# Sequence edits to a three-helix minibinder against FlbT

## Target and starting design

The target was the flagellar biosynthesis repressor FlbT from Novispirillaceae, a protein known for holding back flagellin production; the sequence used may be one domain of it. The binder was a 65-residue minibinder. Every structure and every binding outcome below was computed from modeled complexes, and none was measured.

Target sequence: MPVFIVLDGEGRVVMALKVQIKPGQKLVINGAVLENASARVVSLLVHNQVSILRQQDILTQDEAITPATRVYYALQCVYLFPEDRSRHLILFKDFLTSFTDAVPSSREIAEEIFALVGDEDYFKALKVARRLITHEGDILRHVEQRLAEELQHSDPAG

Starting binder sequence: SRAAEWRAFVARLRDAEPDDYLIAKEIARRVAKLRRARGEGPDETDEEFLERYAERILPLLQAVV

Structure prediction before any mutation:
Amino acid sequence: MPVFIVLDGEGRVVMALKVQIKPGQKLVINGAVLENASARVVSLLVHNQVSILRQQDILTQDEAITPATRVYYALQCVYLFPEDRSRHLILFKDFLTSFTDAVPSSREIAEEIFALVGDEDYFKALKVARRLITHEGDILRHVEQRLAEELQHSDPAG
Amino acid sequence: SRAAEWRAFVARLRDAEPDDYLIAKEIARRVAKLRRARGEGPDETDEEFLERYAERILPLLQAVV
């Protein structure tokens, strides 16, 4: 993401983040959901520290239908809603622990997520949590394929 | 009977809803959808599919989690 350095009225260095939003795409900033309603790419400069997620990083509640996506969604809420962070952290920790218990092969990924959350680096923790979703997806696809093959070998009723 | 034992086992998992059961349910949803698109199998819910095939789905899942 491009960053611009500007000075405020007191001479302090202020970092500005440039964000481009394609037509119809969404941006979440400090919990507020913005949408580019125009037919053109919109460029915004963000002059302050914010919690921001671009369209490709946003997981909607309707998309959080698996255990790994529910972990991601809970962590997304930890990042986006600092006023409710403690409540969201409780949910996130419960979901991640439950996932790791059910999917022990994810333990190293989960440990990395926990370490980043402990450092309050929620954005990096979200990036690692995408690997949790990918790992779950690999498991789902593998078992789906194996089951479909077994069902093809079923003896047909006469 | 073995079928009754599996139904009781699945019922206990359904009531607890551990994450590996939820993953198995999603696998069932995906395979059942694929089979419906091909015109295969009876008209059934995703939960009915999972219960019918639990003894195949759960071991396959446990081998890779």
């Amino acid at each position: 993401m491009p960053v611009f350095i500007v000075l405020d009225g007191e001479g302090r260095v202020v970092m500005a983040l440039k964000v481009q939003i394609k037509p119809g795409q969404k941006l979440v900033i400090n919990g507020a959901v913005l949408e580019n309603a125009s037919a053109r790419v919109v460029s915004l400069l963000v002059h302050n520290q914010v919690s921001i997620l671009r369209q490709q990083d946003i997981l909607t509640q309707d998309e959080a239908i698996t255990p790994a996506t529910r972990v991601y969604y809970a962590l997304q809420c930890v990042y986006l809603f600092p006023e409710d962070r403690s409540r969201h952290l409780i949910l996130f920790k419960d979901f991640l622990t439950s996932f790791t218990d059910a999917v022990p092969s994810s333990r190293e990924i989960a440990e990395e997520i926990f370490a980043l959350v402990g450092d309050e680096d929620y954005f990096k923790a979200l990036k690692v949590a995408r690997r949790l979703i990918t790992h779950e997806g690999d498991i789902l696809r593998h078992v789906e394929q194996r089951l479909a093959e077994e069902l093809q070998h079923s003896d047909p009723a006469g | 009977s073995r079928a009754a034992e599996w139904r009781a086992f699945v019922a206990r998992l359904r009531d607890a809803e551990p994450d590996d059961y939820l993953i198995a349910k999603e696998i069932a949803r995906r395979v059942a959808k694929l089979r419906r698109a091909r015109g295969e199998g009876p008209d059934e819910t995703d939960e009915e599919f999972l219960e019918r095939y639990a003894e195949r789905i759960l071991p396959l899942l446990q081998a890779v989690v």

The starting binder was modeled with its second and third helices against a largely helical surface of the target. At one end of helix 2, binder D19 lay against target P67 and S98, formed a salt bridge with R70, and made a side-chain hydrogen bond to the backbone of F99. Binder L22 and I23 also sat on P67. Farther along, binder E26, I27, R30 and V31 ran past target L140, V143, E144 and L147, and R35 reached L151.

Helix 3 added binder F49, I57 and L60 around target L147, Y53 on L151, and V64 against I139 and H142. At the C-terminus, binder V65 nestled against V103 and P104, while its backbone hydrogen-bonded to S105. The contact surface was therefore mostly greasy, with charged and polar groups at its margins. This design served as the first reference.

## Candidate 1: R35V, I57L and V64L

This candidate carried three edits. In the reference, binder R35 on helix 2 rested on target L151. On helix 3, I57 touched L147, and V64 sat against I139 and H142.

The candidate was far less likely to bind, by the model, and the reference was kept. The modeling gave no dependable placement for the variant, so no new contacts can be described. All three replacements were hydrophobic, which shows that greasy character alone was not enough, but the result cannot be assigned to any one of them.

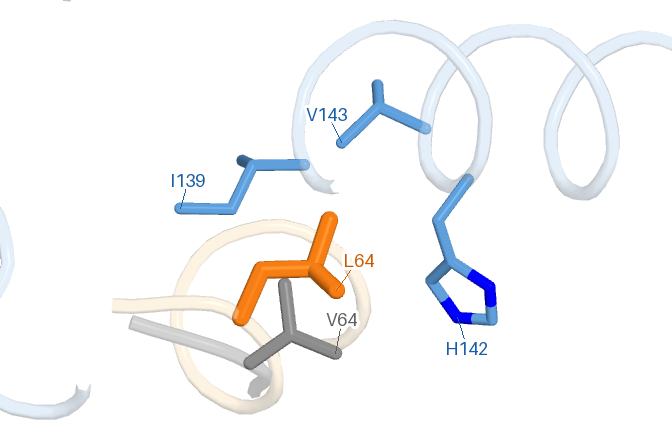
Close-up of V64L, with the old side chain in gray, the new one in orange, and target residues I139, H142 and V143 in blue. The close-ups each come from a single predicted structure, whose polar contacts are dashed; the discussion ignores those that don't recur across predictions.

## Candidate 2: I23M, L50F and L60M

Binder I23 on helix 2 lay on target P67. On helix 3, L60 contacted V143, R146 and L147, whereas L50 had no lasting contact with the target.

Predicted affinity increased, and all three edits were carried into the new reference. M23 kept P67 and added V103 and L140, while M60 kept its earlier partners and added E150. F50 still had no steady target contact. Binder A3 and W6 gained contacts on a separate patch, at F81 and at Y73 and Q76, while the D19 salt bridge with R70 and the E26 contact with L140 disappeared. Long, flexible methionine side chains probably suited these greasy surfaces, though the edits were not separated here.

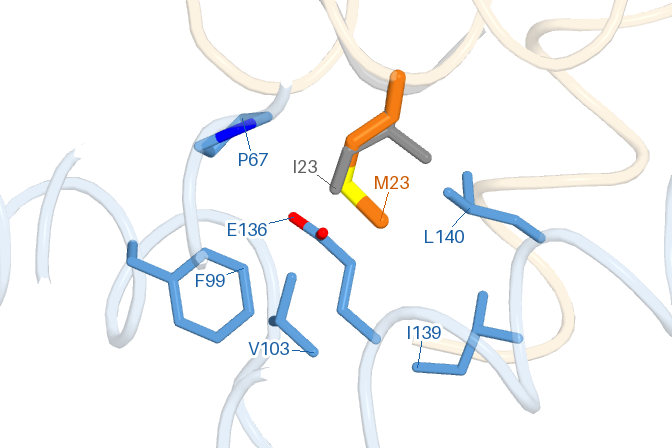
Close-up of I23M near target residues P67, F99, V103, E136, I139 and L140.

## Candidate 3: D19F, M23N and R38Y

Binder D19 touched target P67 and S98, with side-chain hydrogen bonds to S98 and to the backbone of F99. M23 sat among P67, V103 and L140, and R38, also on helix 2, only grazed Q152.

This candidate ranked far worse than the reference, which remained in place. The model offered no trustworthy pose. One plausible reading is that two characters were reversed at once: a polar, charged site became greasy, and a greasy site became polar. R38Y was changed in the same step, so the blame cannot be divided.

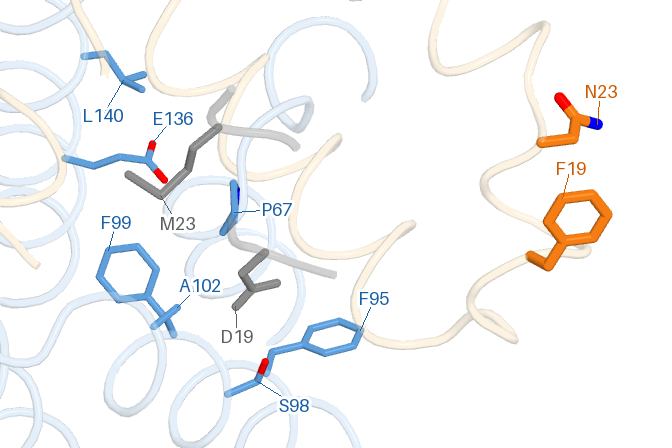
Close-up of D19F and M23N, with the variant laid onto the earlier design's pose, near target residues including P67, S98, F99 and L140.

## Candidate 4: R56Q

Binder R56 on helix 3 formed a salt bridge with target E150. This single edit replaced its positive charge with a neutral amide.

Predicted affinity was essentially unchanged, and R56 was retained. Q56 made a hydrogen bond to E150 and also rested against L147. The new polar and packing contacts may have made up for the lost charge pairing.

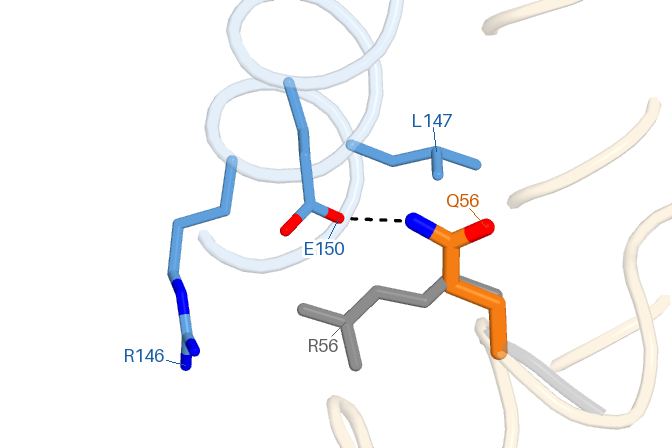
Close-up of R56Q near target residues R146, L147 and E150.

## Candidate 5: L13Y, V31A and M60T

Binder L13 on helix 1 contacted target R70 and F95. V31 on helix 2 lay against E144 and L147, and M60 on helix 3 spanned V143, R146, L147 and E150.

The candidate ranked worse, so none of its edits was carried forward. Y13 kept both earlier partners and added a side-chain hydrogen bond to the backbone of A64. A31, however, was left with only marginal contact, and T60 retained V143 and R146 but lost L147 and E150. Contacts from the start of helix 1 also shifted. The shrinkage at positions 31 and 60 probably cost more than the tyrosine returned, although the edits were not tested apart.

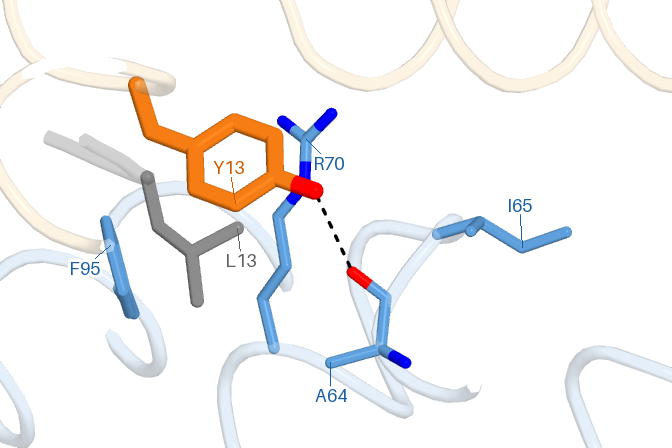
Close-up of L13Y near target residues A64, I65, R70 and F95.

## Candidate 6: E40I

Binder E40 sat in the loop between helices 2 and 3, at the fringe of target Q152. The edit exchanged its negative charge for a greasy side chain.

By the model, the candidate was neither more nor less likely to bind to any clear degree, and E40 stayed. I40 came only marginally near D155, and binder F49 lost its contact with L147. With so little contact before or after, the position probably had little influence.

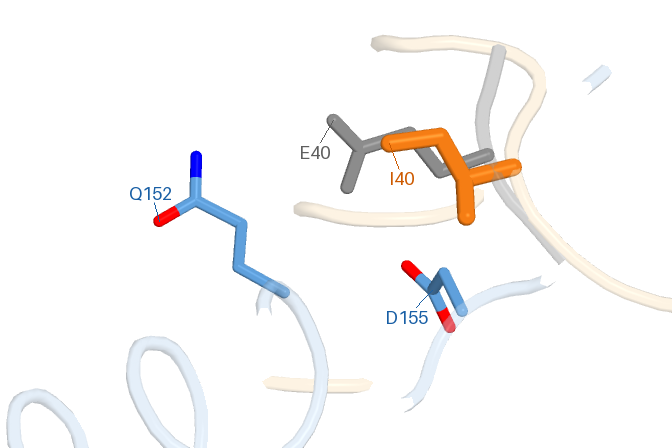
Close-up of E40I near target residues Q152 and D155.

## Candidate 7: W6R

Binder W6 on helix 1 covered a patch formed by target Y73, Q76, C77, L80 and F81. The single edit replaced this large aromatic side chain with a positively charged one.

The candidate ranked better, and W6R joined the reference. R6 had no lasting contact with the target. Nearby, A3 lost F81, and R7 lost both a salt bridge with D84 and an unfavorable closeness to the like-charged R87. Binder E26 regained L140. These contacts do not explain the gain; they show only that the aromatic patch was not needed for a better prediction.

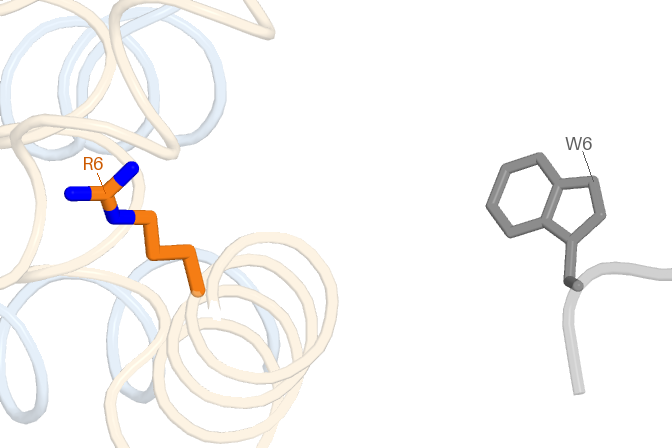
Close-up of W6R, with the old binder laid onto the new pose; no target residue is close enough to be drawn.

## Candidate 8: E26D

Binder E26 on helix 2 lay against target T66 and L140. The edit kept the negative charge but shortened the side chain.

Its rank was level with that of the reference, and E26 was kept. D26 still touched T66 but no longer L140, while neighboring R30 gained a salt bridge with E144. That new charge pairing may have offset the shorter reach.

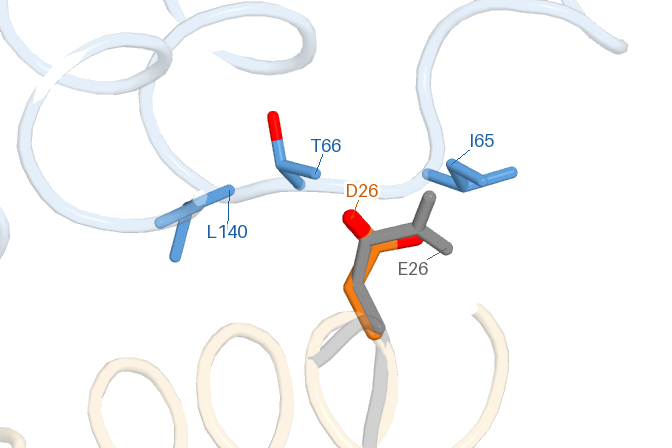
Close-up of E26D near target residues I65, T66 and L140.

## Candidate 9: E40D

Loop residue E40 again had only a slight contact with target Q152. Here the acid was retained and its side chain shortened.

No meaningful change in predicted affinity followed, and the reference was left alone. D40 had no steady contact with the target. The small change at an already marginal site probably mattered little.

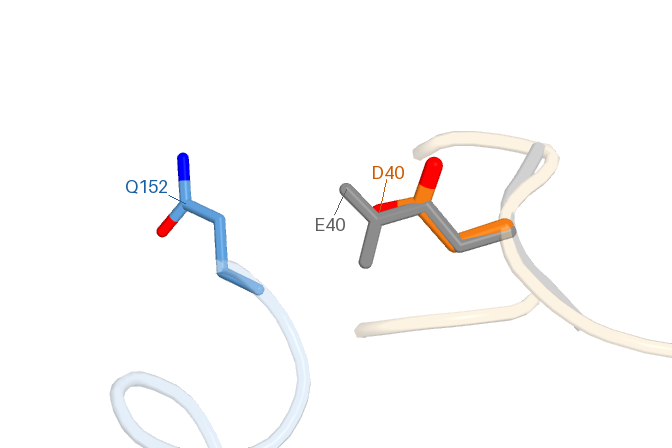
Close-up of E40D near target residue Q152.

## Candidate 10: F49L, R52K and V64A

On helix 3, binder F49 touched target L151 and V64 touched H142, while R52 had no lasting target contact. The edits made the first and last side chains smaller and kept the charge at the middle one.

The model placed this candidate about even with the reference, and none of the three edits was adopted. L49 lost its steady contact, K52 still had none, and A64 only skimmed I139, H142 and V143. Binder V65 gained I139, which may have compensated in part for the trimmed side chains.

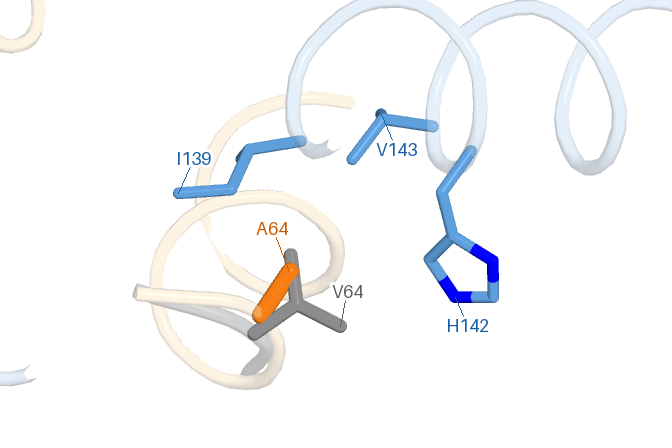
Close-up of V64A near target residues I139, H142 and V143.

## Candidate 11: M60L

Binder M60 on helix 3 rested on target V143, R146 and L147. This edit swapped one sizeable hydrophobic side chain for another, restoring the starting residue on its own.

Predicted affinity held about steady, and M60 remained in the reference. L60 kept all three partners. Binder L61 gained V143, while V65 lost A102. Similar size and greasiness probably account for the similar result, which also gives no sign that methionine was essential here.

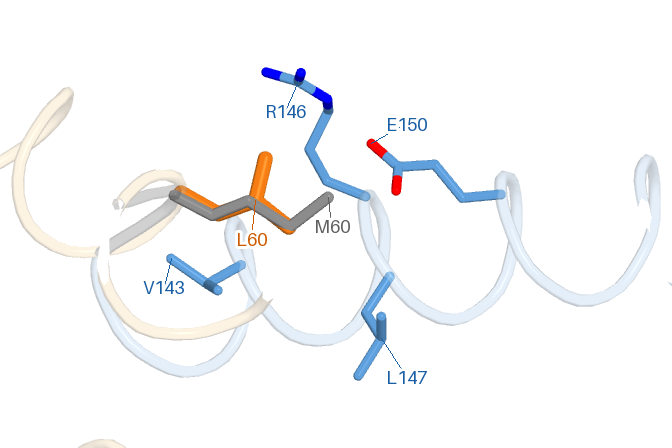
Close-up of M60L near target residues V143, R146, L147 and E150.

## Candidate 12: M23I, V31L and P42W

Binder M23 contacted target P67, V103 and L140, and V31 contacted E144 and L147. P42, in the loop, had no steady target contact.

This candidate was less likely to bind, by the model, and the reference stood. I23 kept P67 and L140 but lost V103. L31 added A148, and W42 found no lasting partner. Elsewhere, R30 lost E144, and both R35 and F49 lost L151. The shorter reach at position 23 may have contributed, but the wider losses prevent a firm assignment.

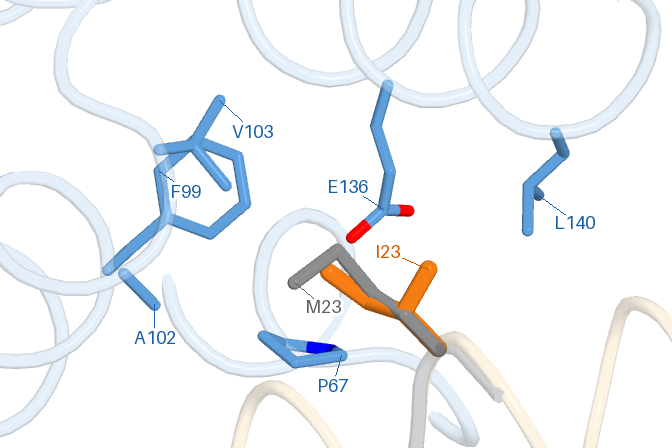
Close-up of M23I near target residues P67, F99, A102, V103, E136 and L140.

## Candidate 13: M23A, R52M and L61I

Binder M23 held its place among target P67, V103 and L140. On helix 3, R52 had no steady contact, and L61 only brushed I139 and V143.

The candidate ranked worse than the reference and was set aside. A23 kept just a faint contact with L140. M52 came marginally close to A157 and G158, and I61 settled on V143. Binder D19 exchanged its contacts at S98 and F99 for a salt bridge with R70, and R30 gained one with E144. The loss of greasy bulk at position 23 is a likely contributor, since the new charge pairs did not rescue the prediction.

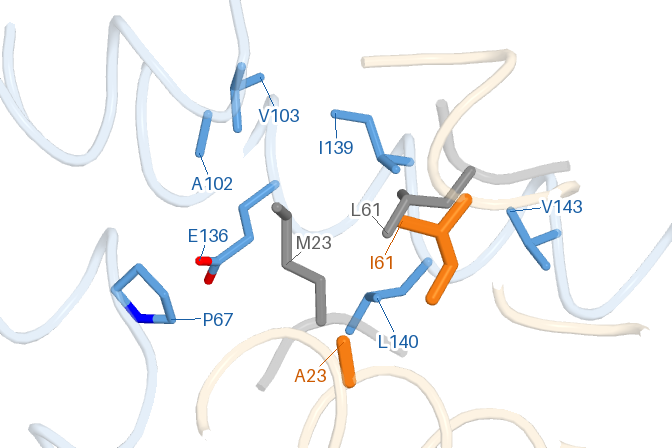
Close-up of M23A and L61I near target residues including P67, V103, I139, L140 and V143.

## Candidate 14: F49A, R56L and V64A

Binder F49 rested on target L151, R56 formed its salt bridge with E150, and V64 touched H142. All three positions lie on helix 3.

Overall, the prediction barely moved, and the reference kept its original residues. A49 had no lasting contact, L56 lay against L147 and E150, and A64 made only slight contacts. Binder Y53 gained L147 and V65 gained I139, while E26 lost L140. New hydrophobic packing may have balanced the lost salt bridge and the smaller side chains.

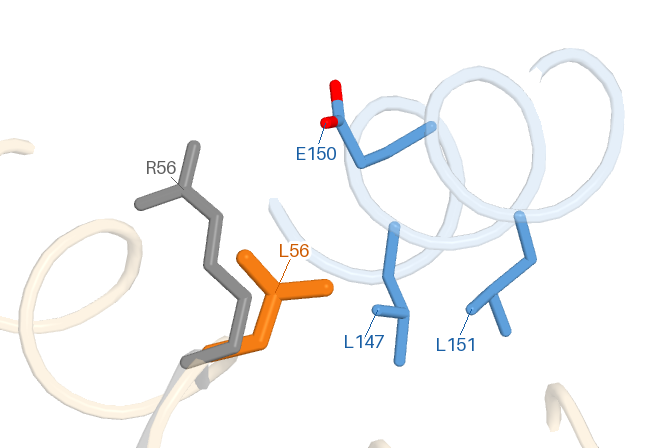
Close-up of R56L near target residues L147, E150 and L151.

## Candidate 15: D19N, R35Y and E40M

Binder D19 contacted target P67 and S98 and made side-chain hydrogen bonds to S98 and the backbone of F99. R35 lay on L151, and E40 grazed Q152.

The candidate ranked on a par with the reference, which was not altered. N19 kept P67, gained A102, and made a side-chain hydrogen bond to the backbone of S98. Y35 remained on L151, M40 had no steady contact, and F49 lost L151. Polarity at position 19 and bulk at position 35 were both preserved, which may explain the tolerance.

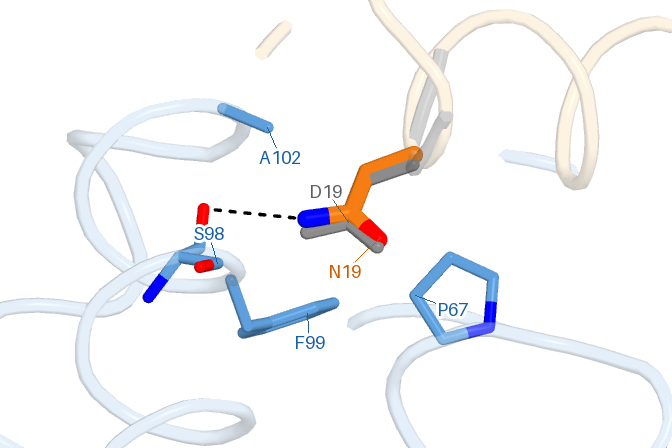
Close-up of D19N near target residues P67, S98, F99 and A102.

## Candidate 16: M23K, R30D and R35L

Binder M23 sat on target P67, V103 and L140, R30 on L140 and E144, and R35 on L151. The edits put a positive charge at position 23, reversed the charge at position 30, and removed it at position 35.

Predicted affinity decreased sharply, and the reference was retained. No reliable pose emerged. A charge in the greasy site at M23 and a negative charge near target E144 both look unfavorable, but their separate effects are unknown.

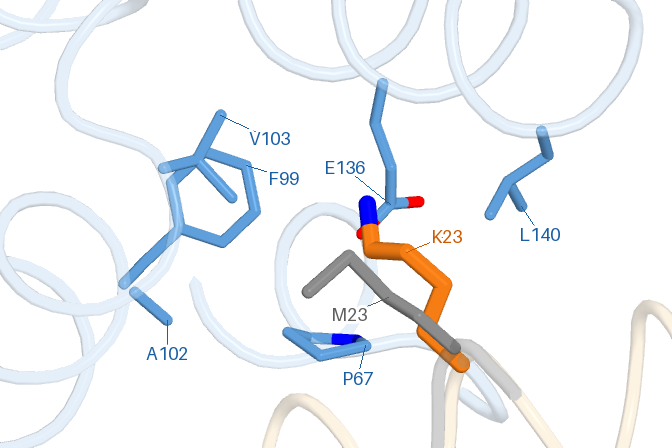
Close-up of M23K, with the variant laid onto the earlier design's pose, near target residues including P67, V103, E136 and L140.

## Candidate 17: D20Y, V31Y and V65A

Binder D20 on helix 2 came only marginally near target A102, and V31 contacted E144 and L147. At the C-terminus, V65 touched A102, V103 and P104, with backbone hydrogen bonds to S105.

There was no clear shift in predicted binding, so these edits were not carried forward. Y20 settled on A102 and made a side-chain hydrogen bond to its backbone. Y31 reached L147, A148 and L151. A65 kept V103 and the backbone hydrogen bonds to S105. Contacts added by the tyrosines may have offset the smaller C-terminal side chain and the loss of L151 by R35.

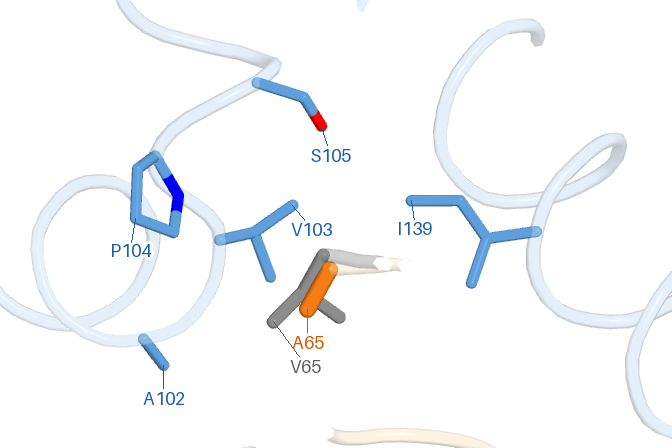
Close-up of V65A near target residues A102, V103, P104, S105 and I139.

## Candidate 18: D19S

Binder D19 again combined contacts at target P67 and S98 with side-chain hydrogen bonds to S98 and the backbone of F99. This single edit replaced the acid with a small, neutral, polar residue.

The model ranked the two designs about equally, and D19 was kept. S19 still touched P67 and hydrogen-bonded to S98, but the link to F99 was gone. Binder V65 gained I139. The retained polar contact probably helped, and the negative charge itself did not appear essential.

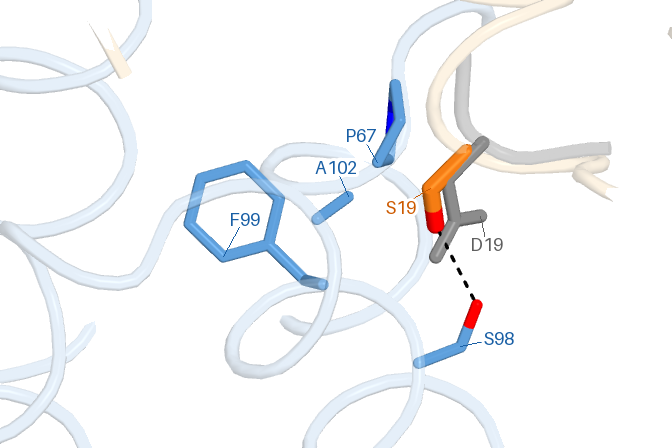
Close-up of D19S near target residues P67, S98, F99 and A102.

## Candidate 19: D19Q, R30I and L61N

Binder D19 had the same contacts at target P67, S98 and F99. R30 lay against L140 and E144, and L61 only brushed I139 and V143.

The candidate ranked far worse, leaving the reference unchanged. Its modeled placement was too uncertain to interpret. Removing the positive charge near E144 and placing a polar side chain near I139 and V143 may both have been unfavorable, but the three edits cannot be separated.

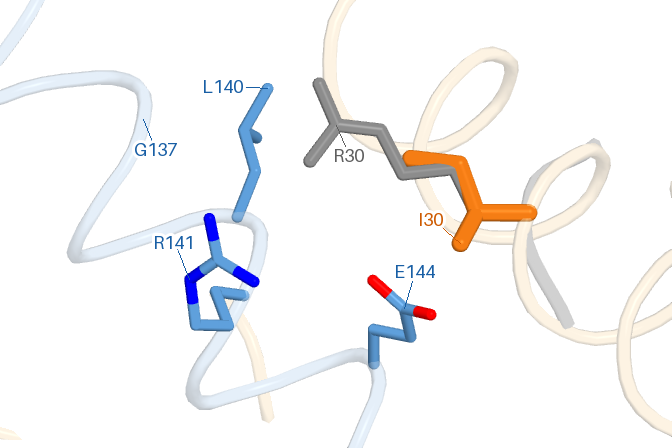
Close-up of R30I, with the variant laid onto the earlier design's pose, near target residues G137, L140, R141 and E144.

## Final design

The best design overall was the reference set by candidate 7. It carried I23M, L50F, L60M and W6R, and it ranked far better than the starting design, with a confidently predicted interface.

Final binder sequence: SRAAERRAFVARLRDAEPDDYLMAKEIARRVAKLRRARGEGPDETDEEFFERYAERILPMLQAVV

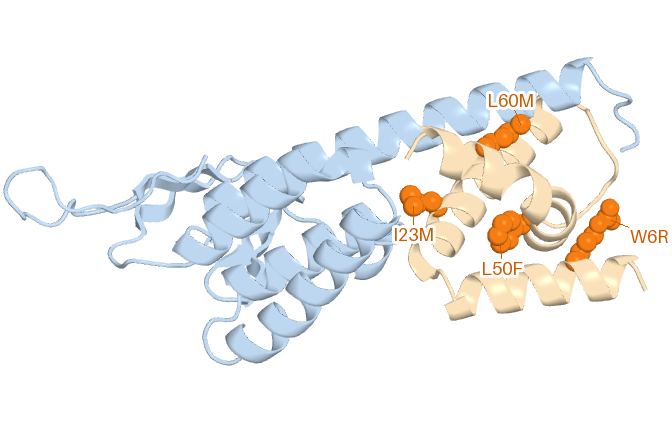
The whole final complex, with the target in pale blue, the binder in pale orange, and side chains that differ from the start shown as orange spheres.

## What this target wants from a binder

The predictions favored a greasy core along binder helices 2 and 3. Position 23 gave the most consistent signal: methionine reached target P67, V103 and L140, and every candidate that replaced it ranked worse or far worse. Those candidates all carried other edits, so the preference for a long, flexible hydrophobic residue is strong but not isolated. At position 60, leucine and methionine were interchangeable when tested alone, while threonine appeared only in a candidate that ranked worse.

Position 19, beside target S98 and F99, favored a compact polar side chain. Serine was tolerated alone and asparagine in combination, whereas phenylalanine and glutamine appeared only in candidates that fared far worse. Arginine at position 30 faced target E144, and both candidates that lost its positive charge fell sharply, again alongside other edits.

Other contacts were more forgiving. Position 56 accepted glutamine alone and leucine in combination. Trimming positions 49, 64 and 65 was tolerated within combinations, as was tyrosine at position 31 or 35. Loop position 40 had little apparent influence.

The predictions advise against polar or charged residues at position 23, against giving up the positive charge at position 30, and against assuming that more contact is always better: replacing W6 removed a broad aromatic contact, yet predicted binding improved.